Antibody substitutions against a bacterial IS200/IS605 family transposase

The target, an IS200/IS605 family transposase: MPHRSFSKIYLHITWHTKENRPLIDQKSLKSLQQLVRIRCEIEREVQFITFGGYQNYVHLAVKIPPTLNISKWIGEIKGYTSHELTTRTQTKQFSWQEGYGVVSFSSRDFNMIVNYVENQEEHHQSNNLFDNLEKITE

The starting antibody Fv, with VH and VL each numbered sequentially: VH: EVQLQESGPGLVKPSQSLSLTCTVTGYSITGWFEWNWLRQLPGNKLEWMGYITTSGDTEYNPSLKRRISITRDTSKNQFFLQLNSVTTEDTATYYCARSRVSLVNYFSYWGQGTSVTVSS VL: DIQMTQTTSSLSASLGDRVTISCRASQDIDSMLNWYQQKPDGTVKLLIYYAQVLKSGVPSRFSGSGSGTDYSLTISNLDQDDIATYFCQQGYSEPFTFGGGTKLEIK

Modelled complex:
């Protein structure tokens, strides 16, 4: 029998290319967006919101179920995207840096977070960065 | 602030080519965006025509693919629309617009629009 | 091609009212639905993308909702500046397509 529960968990997730090298161009960013959306869609109760990035990092906003193993799931996304990107784009030196940053956000901050993710190039060029969104694990 | 401005002739004869220029200020067209042409046909019918990317790659609406060409001049920070073999059905207001590199395409900045009439 | 339908072509309301404009896609577009405002002078601005995300600088009295095939734009506390035609647009797949527009008038 299906079970009903209420869950509203939004995550902002970020990770970087190996050694912060500028390995992402416009074509590979489009590929990454498609690959990440696919990984979100195949995961039960995960809702893709948006994905953005720049030359050496990416940001993902999602809604997740409370049962999701976040660290395993992020690892799977990073492994999948690294493999597929190398194969599809013939980018021989593409790899992700170990680690990631994840923070939750409320529905009140939804617009601010999504706008931040969507406008990465403008935020970095204007030096308008949110420290809590740029942190990664260490 | 990014601004886009369309320019070109407002009257074109049938069977000729329509040529428009979009002049961009406040951002380089070699940056991380797609540079689009759209038009509004009579009856509020907005139509996406195509775009050119940072690398110069183009994508066109299949309905126009055999007649349309989008090009650019990066030294002048301009991109161009050419629509060949026009008919009166190509009478519209033409817009240039910037879109993001994103799975969902949305047009974040628009030019002010230029009216083009195709008639003899 | 994905058809976008705005069944209401014209809508009249009073200042301060709350209005809702509907948009339907011919297939599921996974919330990849955008809203635009076209002023009477022809200028166009993005209001909302991803169905519910308010573009920076857009007043919070604008909001979007919906999923799947059915989407709505809501304008609360209607203002004189809201006299415009509102378009939905799917950004899911090429060719990107627009609804027929809903013209909002203040009576």

All structures and binding effects here are computed predictions, with none tested by experiment.

The way I see it, the first step, VH T53Q/T54L/S102Y/Y106R, is a large predicted loss for binding. The model cannot place this variant reliably, so its contacts are unknown. Leu54 in VH cannot make threonine's side-chain hydrogen bond to the target's Gln26, and VH Tyr106 had a hydrogen bond to the target's Glu118. Any of the four substitutions could be responsible, and the starting design remains the current lead.

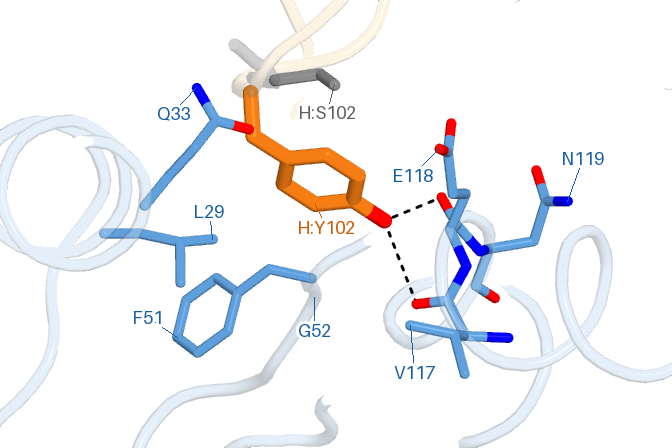
VH S102Y near target Gln33 and Glu118, with the old side chain in gray, the new one in orange and target residues in blue. These views use one predicted model apiece and draw its polar contacts as dashes; the discussion ignores those that don't recur across predictions.

For VH S55T, the predicted call is no difference. Serine only grazes the target's Gln26, and threonine makes no lasting contact, although neighboring VH Thr54 now rests against Gln26. An extra methyl group at this edge seems to matter little, and it is not kept.

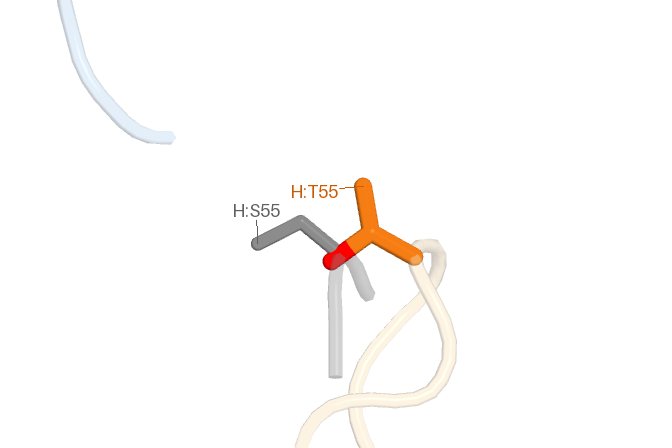
VH S55T, with no target residue close enough to draw.

Due to VH Y51V/T53G/Y106H/Y109I, the modeled interaction is severely undermined. Of the four original residues, only VH Tyr106 makes a substantial contact, its hydrogen bond to the target's Glu118. The others may help shape the loops, but with no dependable structure the cause stays open. The lead is unchanged.

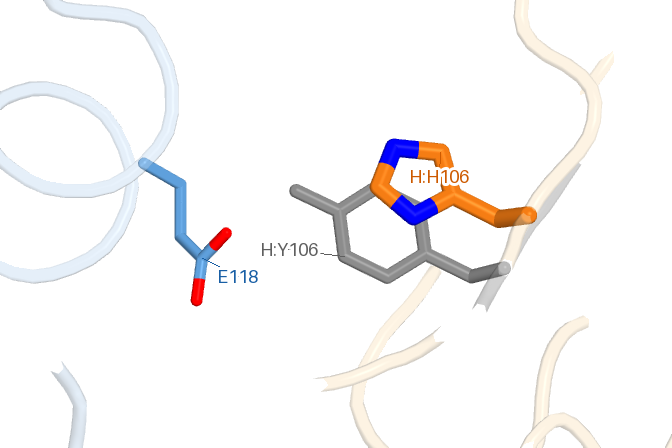
VH Y106H beside target Glu118.

When you put VH F33H into the binder, predicted affinity rises. Phenylalanine lies against the target's Glu121 and hydrogen-bonds through its backbone to Gln26, while histidine only brushes those two and Glu122. The contacts do not explain the gain, though a polar ring may suit this acidic patch better. This becomes the current lead.

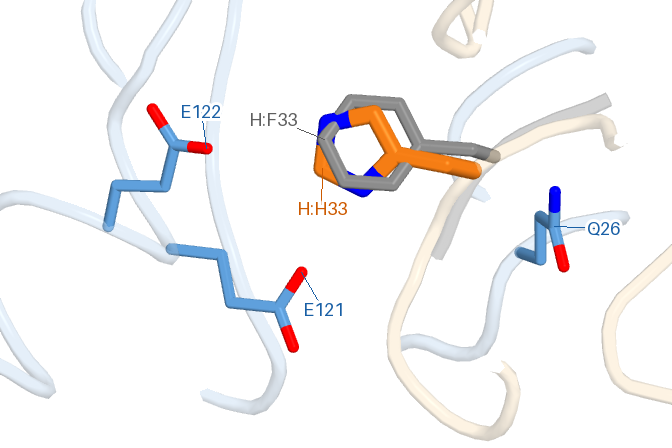
VH F33H with target Gln26, Glu121 and Glu122.

As I read the model, VH V101L/L103N/Y106F with VL S56I is a loss for binding. At VH 101, leucine gives up valine's contact with the target's Leu29 and its backbone hydrogen bond to Gln33. VH Asn103 makes its own backbone bond to Gln33 but loses leucine's packing on Gln34 and Arg37, and VH Phe106 has no hydroxyl to offer Glu118. New contacts, including VL Ile56 against the target's Asn115, apparently do not compensate, so the lead stands.

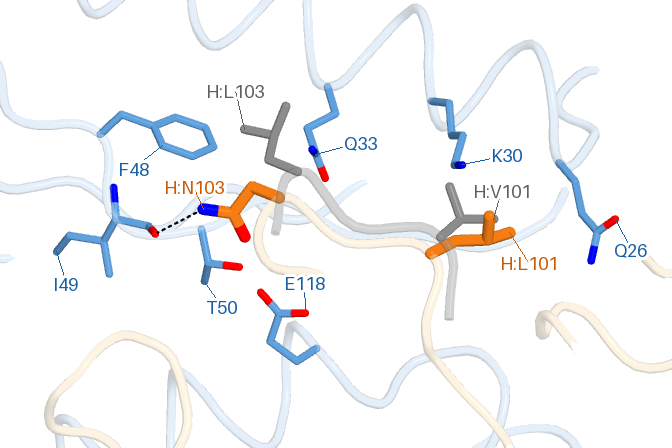
VH L103N/V101L with target Gln26, Lys30, Gln33 and Phe48.

VH S55D gets a predicted call of no difference. Serine has no steady contact here, and aspartate just reaches the target's Lys27, which now forms a salt bridge with VH Asp57. Exposed charge pairs often add little because water competes for them. The substitution is set aside.

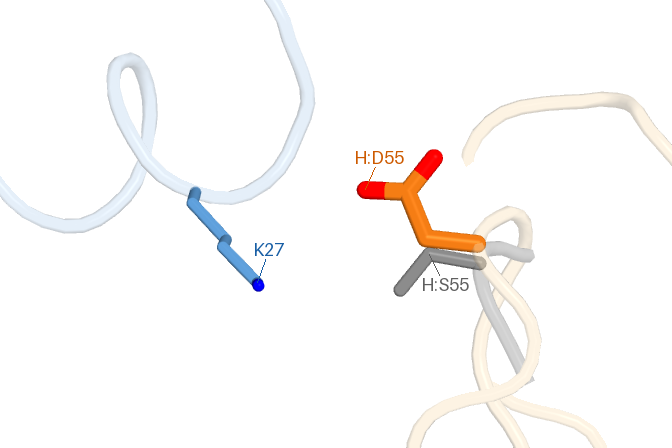
VH S55D near target Lys27.

With VH R100Y and VL Y49L, the predicted interaction is badly weakened. In the lead, VH Arg100 lies against the target's Glu118 and Asn119 and hydrogen-bonds to the Glu118 backbone. VL Tyr49 covers Val114, Asn115 and Glu118 and hydrogen-bonds to Asn115, which a leucine side chain cannot do. No trustworthy complex emerges to separate the two effects, and neither is kept.

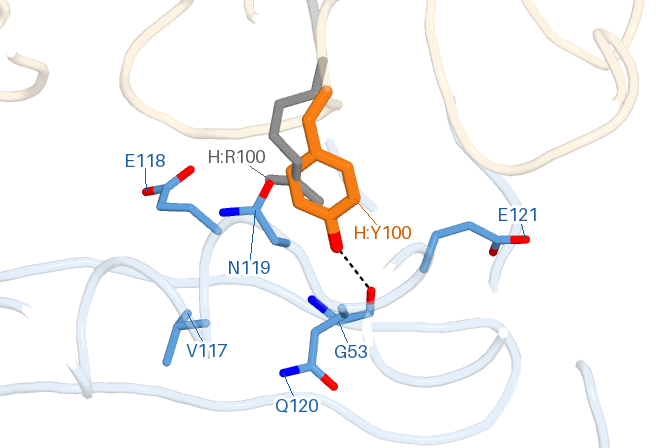
VH R100Y near target Glu118, Asn119 and Glu121.

Put VH V101I/L103V/Y106F and VL D30N into the binder, and computed affinity falls. VH Ile101 keeps the backbone bond to the target's Gln33 but loses its packing on Lys30, and the shorter VH Val103 no longer reaches Gln34 or Arg37. VH Phe106 again drops the bond to Glu118. Neutral VL Asn30 removes a repulsion with the target's Glu41, but also a salt bridge to Arg37. These losses seem to outweigh a few new contacts elsewhere, and the lead stays.

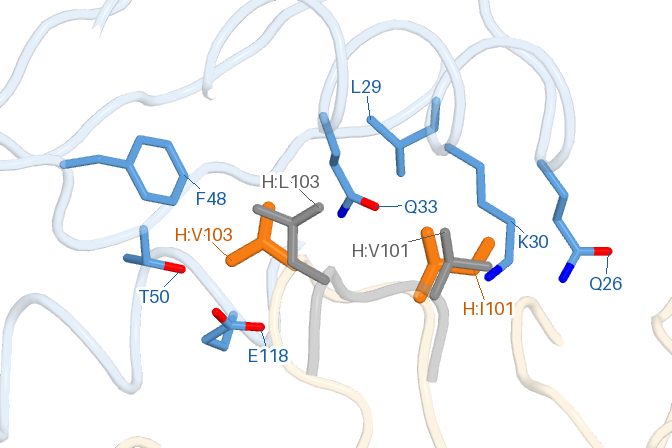
VH L103V/V101I with target Leu29, Lys30, Gln33 and Phe48.

To my eye, VH S102R/L103G with VL Y50F/V53A is a large predicted loss. Arginine replaces a small serine that hydrogen-bonds to the target's Glu118, glycine removes the side chain covering Gln33, Gln34, Arg37 and Phe48, and alanine trims the one resting on Val114. Crowding and lost packing are both plausible, but the model settles on no reliable arrangement. Nothing carries forward.

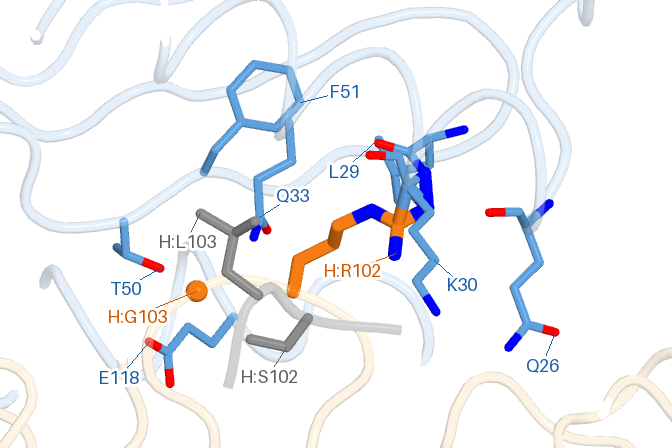
VH S102R/L103G with target Lys30, Gln33 and Glu118.

For VL Y49W, the predicted call is worse. Tryptophan still covers the target's Val114, Asn115 and Glu118, but tyrosine's hydrogen bond to Asn115 disappears, as does one from the VL Leu54 backbone. Since this substitution comes alone, it suggests that the site needs a well-placed hydroxyl as well as a ring. Tyrosine stays.

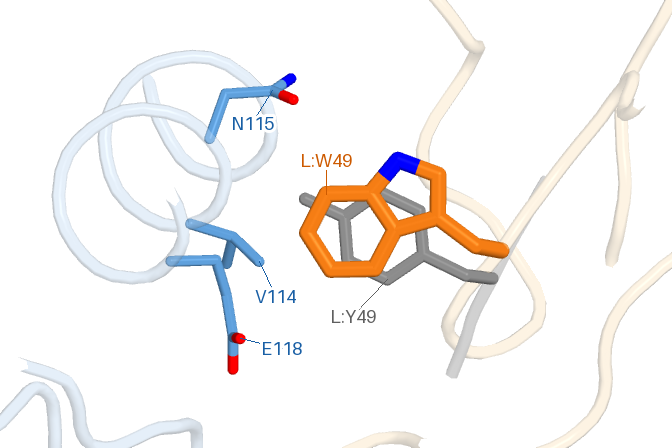
VL Y49W against target Val114, Asn115 and Glu118.

Due to VH H33K/T54S/S55D and VL K55Y, the modeled interaction is reinforced. Where histidine made only glancing contact, VH Lys33 forms a salt bridge to the target's Glu121 and a backbone hydrogen bond to Gln26. VH Ser54 preserves threonine's bond to Gln26, while VH Asp55 and VL Tyr55 hardly meet the target. A positive charge facing glutamates is a plausible explanation, though lysine is not tested alone. All four enter the current lead.

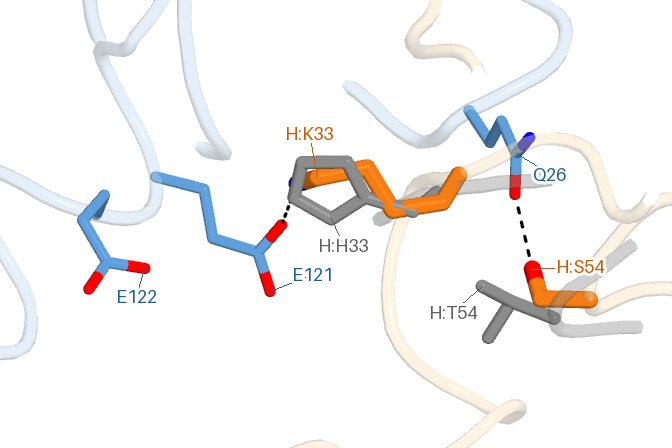
VH H33K/T54S with target Gln26, Glu121 and Glu122.

When VH Y27R/S54G/V101L/S102Y goes into the binder, predicted affinity falls sharply. This replaces VH Tyr27, Ser54 and Ser102, which hydrogen-bond to the target's Glu121, Gln26 and Glu118 respectively, along with the well-packed VH Val101. The resulting complex is too uncertain to show which change matters, and the lead holds.

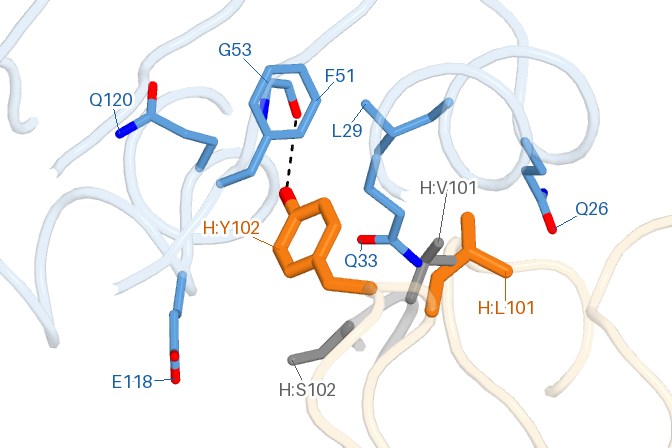
VH S102Y/V101L with target Gln26, Leu29, Gln33 and Glu118.

The way I see it, VH K33R/Y106G with VL Y49W/Y55F is a heavy predicted loss. Arginine preserves the charge at VH 33, but glycine removes the side chain bonded to the target's Glu118, and VL Y49W has already fared worse alone. Without a credible structure, this says little about arginine itself. The set is dropped.

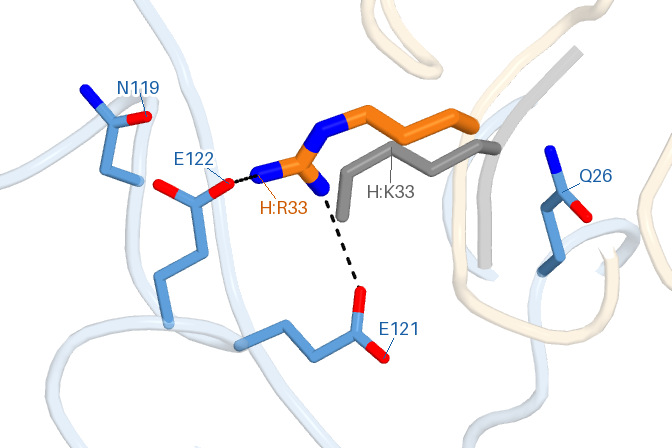
VH K33R near target Gln26, Glu121 and Glu122.

For VH R100P/V104N, the predicted call is better. Proline gives up arginine's hydrogen bonds to the target's Glu118 and Asn119, and neither residue at VH 104 makes steady contact. Elsewhere, the VH Ser102 backbone gains a hydrogen bond to the target's Lys30, and VL Tyr50 gains one to Glu118. Proline may hold the CDR-H3 loop in a helpful shape, but asparagine could contribute too. Both join the current lead.

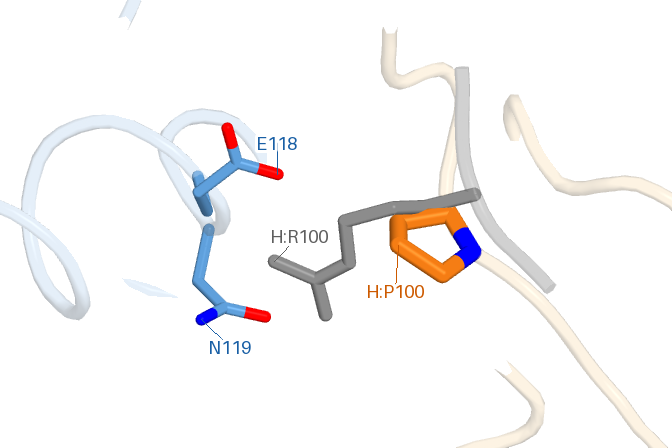
VH R100P beside target Glu118 and Asn119.

With VL Q52K, the modeled interaction is essentially undisturbed. Glutamine skims the target's Phe110 and Asn111, and lysine skims only Asn111. The added charge appears to find no partner, so it is not kept.

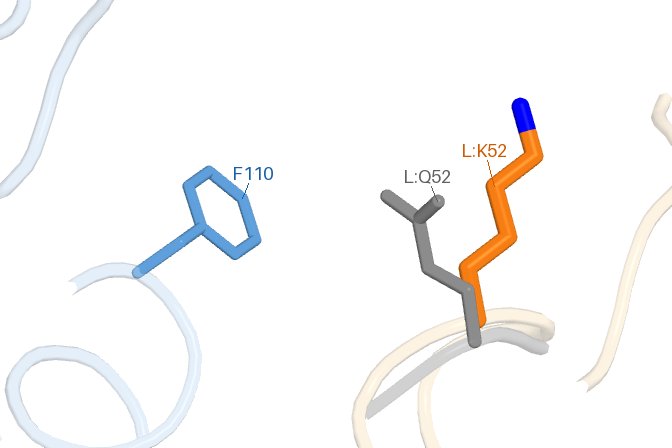
VL Q52K near target Phe110.

The best design overall carries VH F33K/T54S/S55D/R100P/V104N and VL K55Y. It is predicted to bind far better than the starting design, with moderate confidence in the modeled interface.

Its sequence is: VH: EVQLQESGPGLVKPSQSLSLTCTVTGYSITGWKEWNWLRQLPGNKLEWMGYITSDGDTEYNPSLKRRISITRDTSKNQFFLQLNSVTTEDTATYYCARSPVSLNNYFSYWGQGTSVTVSS VL: DIQMTQTTSSLSASLGDRVTISCRASQDIDSMLNWYQQKPDGTVKLLIYYAQVLYSGVPSRFSGSGSGTDYSLTISNLDQDDIATYFCQQGYSEPFTFGGGTKLEIK

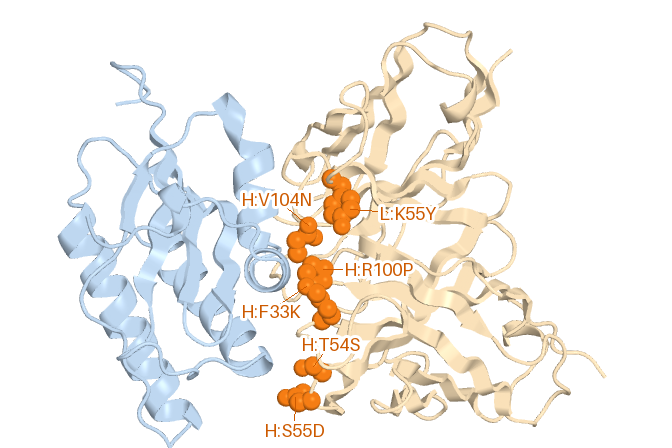
The whole final complex, with the target in pale blue, the binder in pale orange and side chains that differ from the start as orange spheres.

The predictions favor a binder that combines hydrophobic packing with well-placed polar groups. On the target's stretch from Ile24 to Arg37, VH Trp32 and Val101 cover Gln26 and Leu29, while VH Leu103 spans Gln33 to Arg37 and reaches Phe48. A small hydroxyl side chain at VH 54 bonds to Gln26. Acidic VH Glu34, VH Asp57 and VL Asp30 pair with the target's Lys30, Lys27 and Arg37, respectively.

The target's acidic patch appears to want hydrogen-bond donors and positive charge. VH Ser102, VH Tyr106 and VL Tyr50 offer hydroxyls to Glu118, VH Tyr27 bonds to Glu121, and VH Lys33 and Arg98 both pair with Glu122 in the final model. Nearby, VL Tyr49 bonds to the target's Asn115 and joins VL Val53 in covering Val114. Arginine at VH 100 is dispensable, at least when proline replaces it alongside VH Asn104.

The clearest thing to avoid is tryptophan at VL 49. The predictions also disfavor every variant that replaces VH Val101, Ser102, Leu103 or Tyr106, although those substitutions always come in groups. The edge substitutions tried alone at VH 55 and VL 52 make little predicted difference.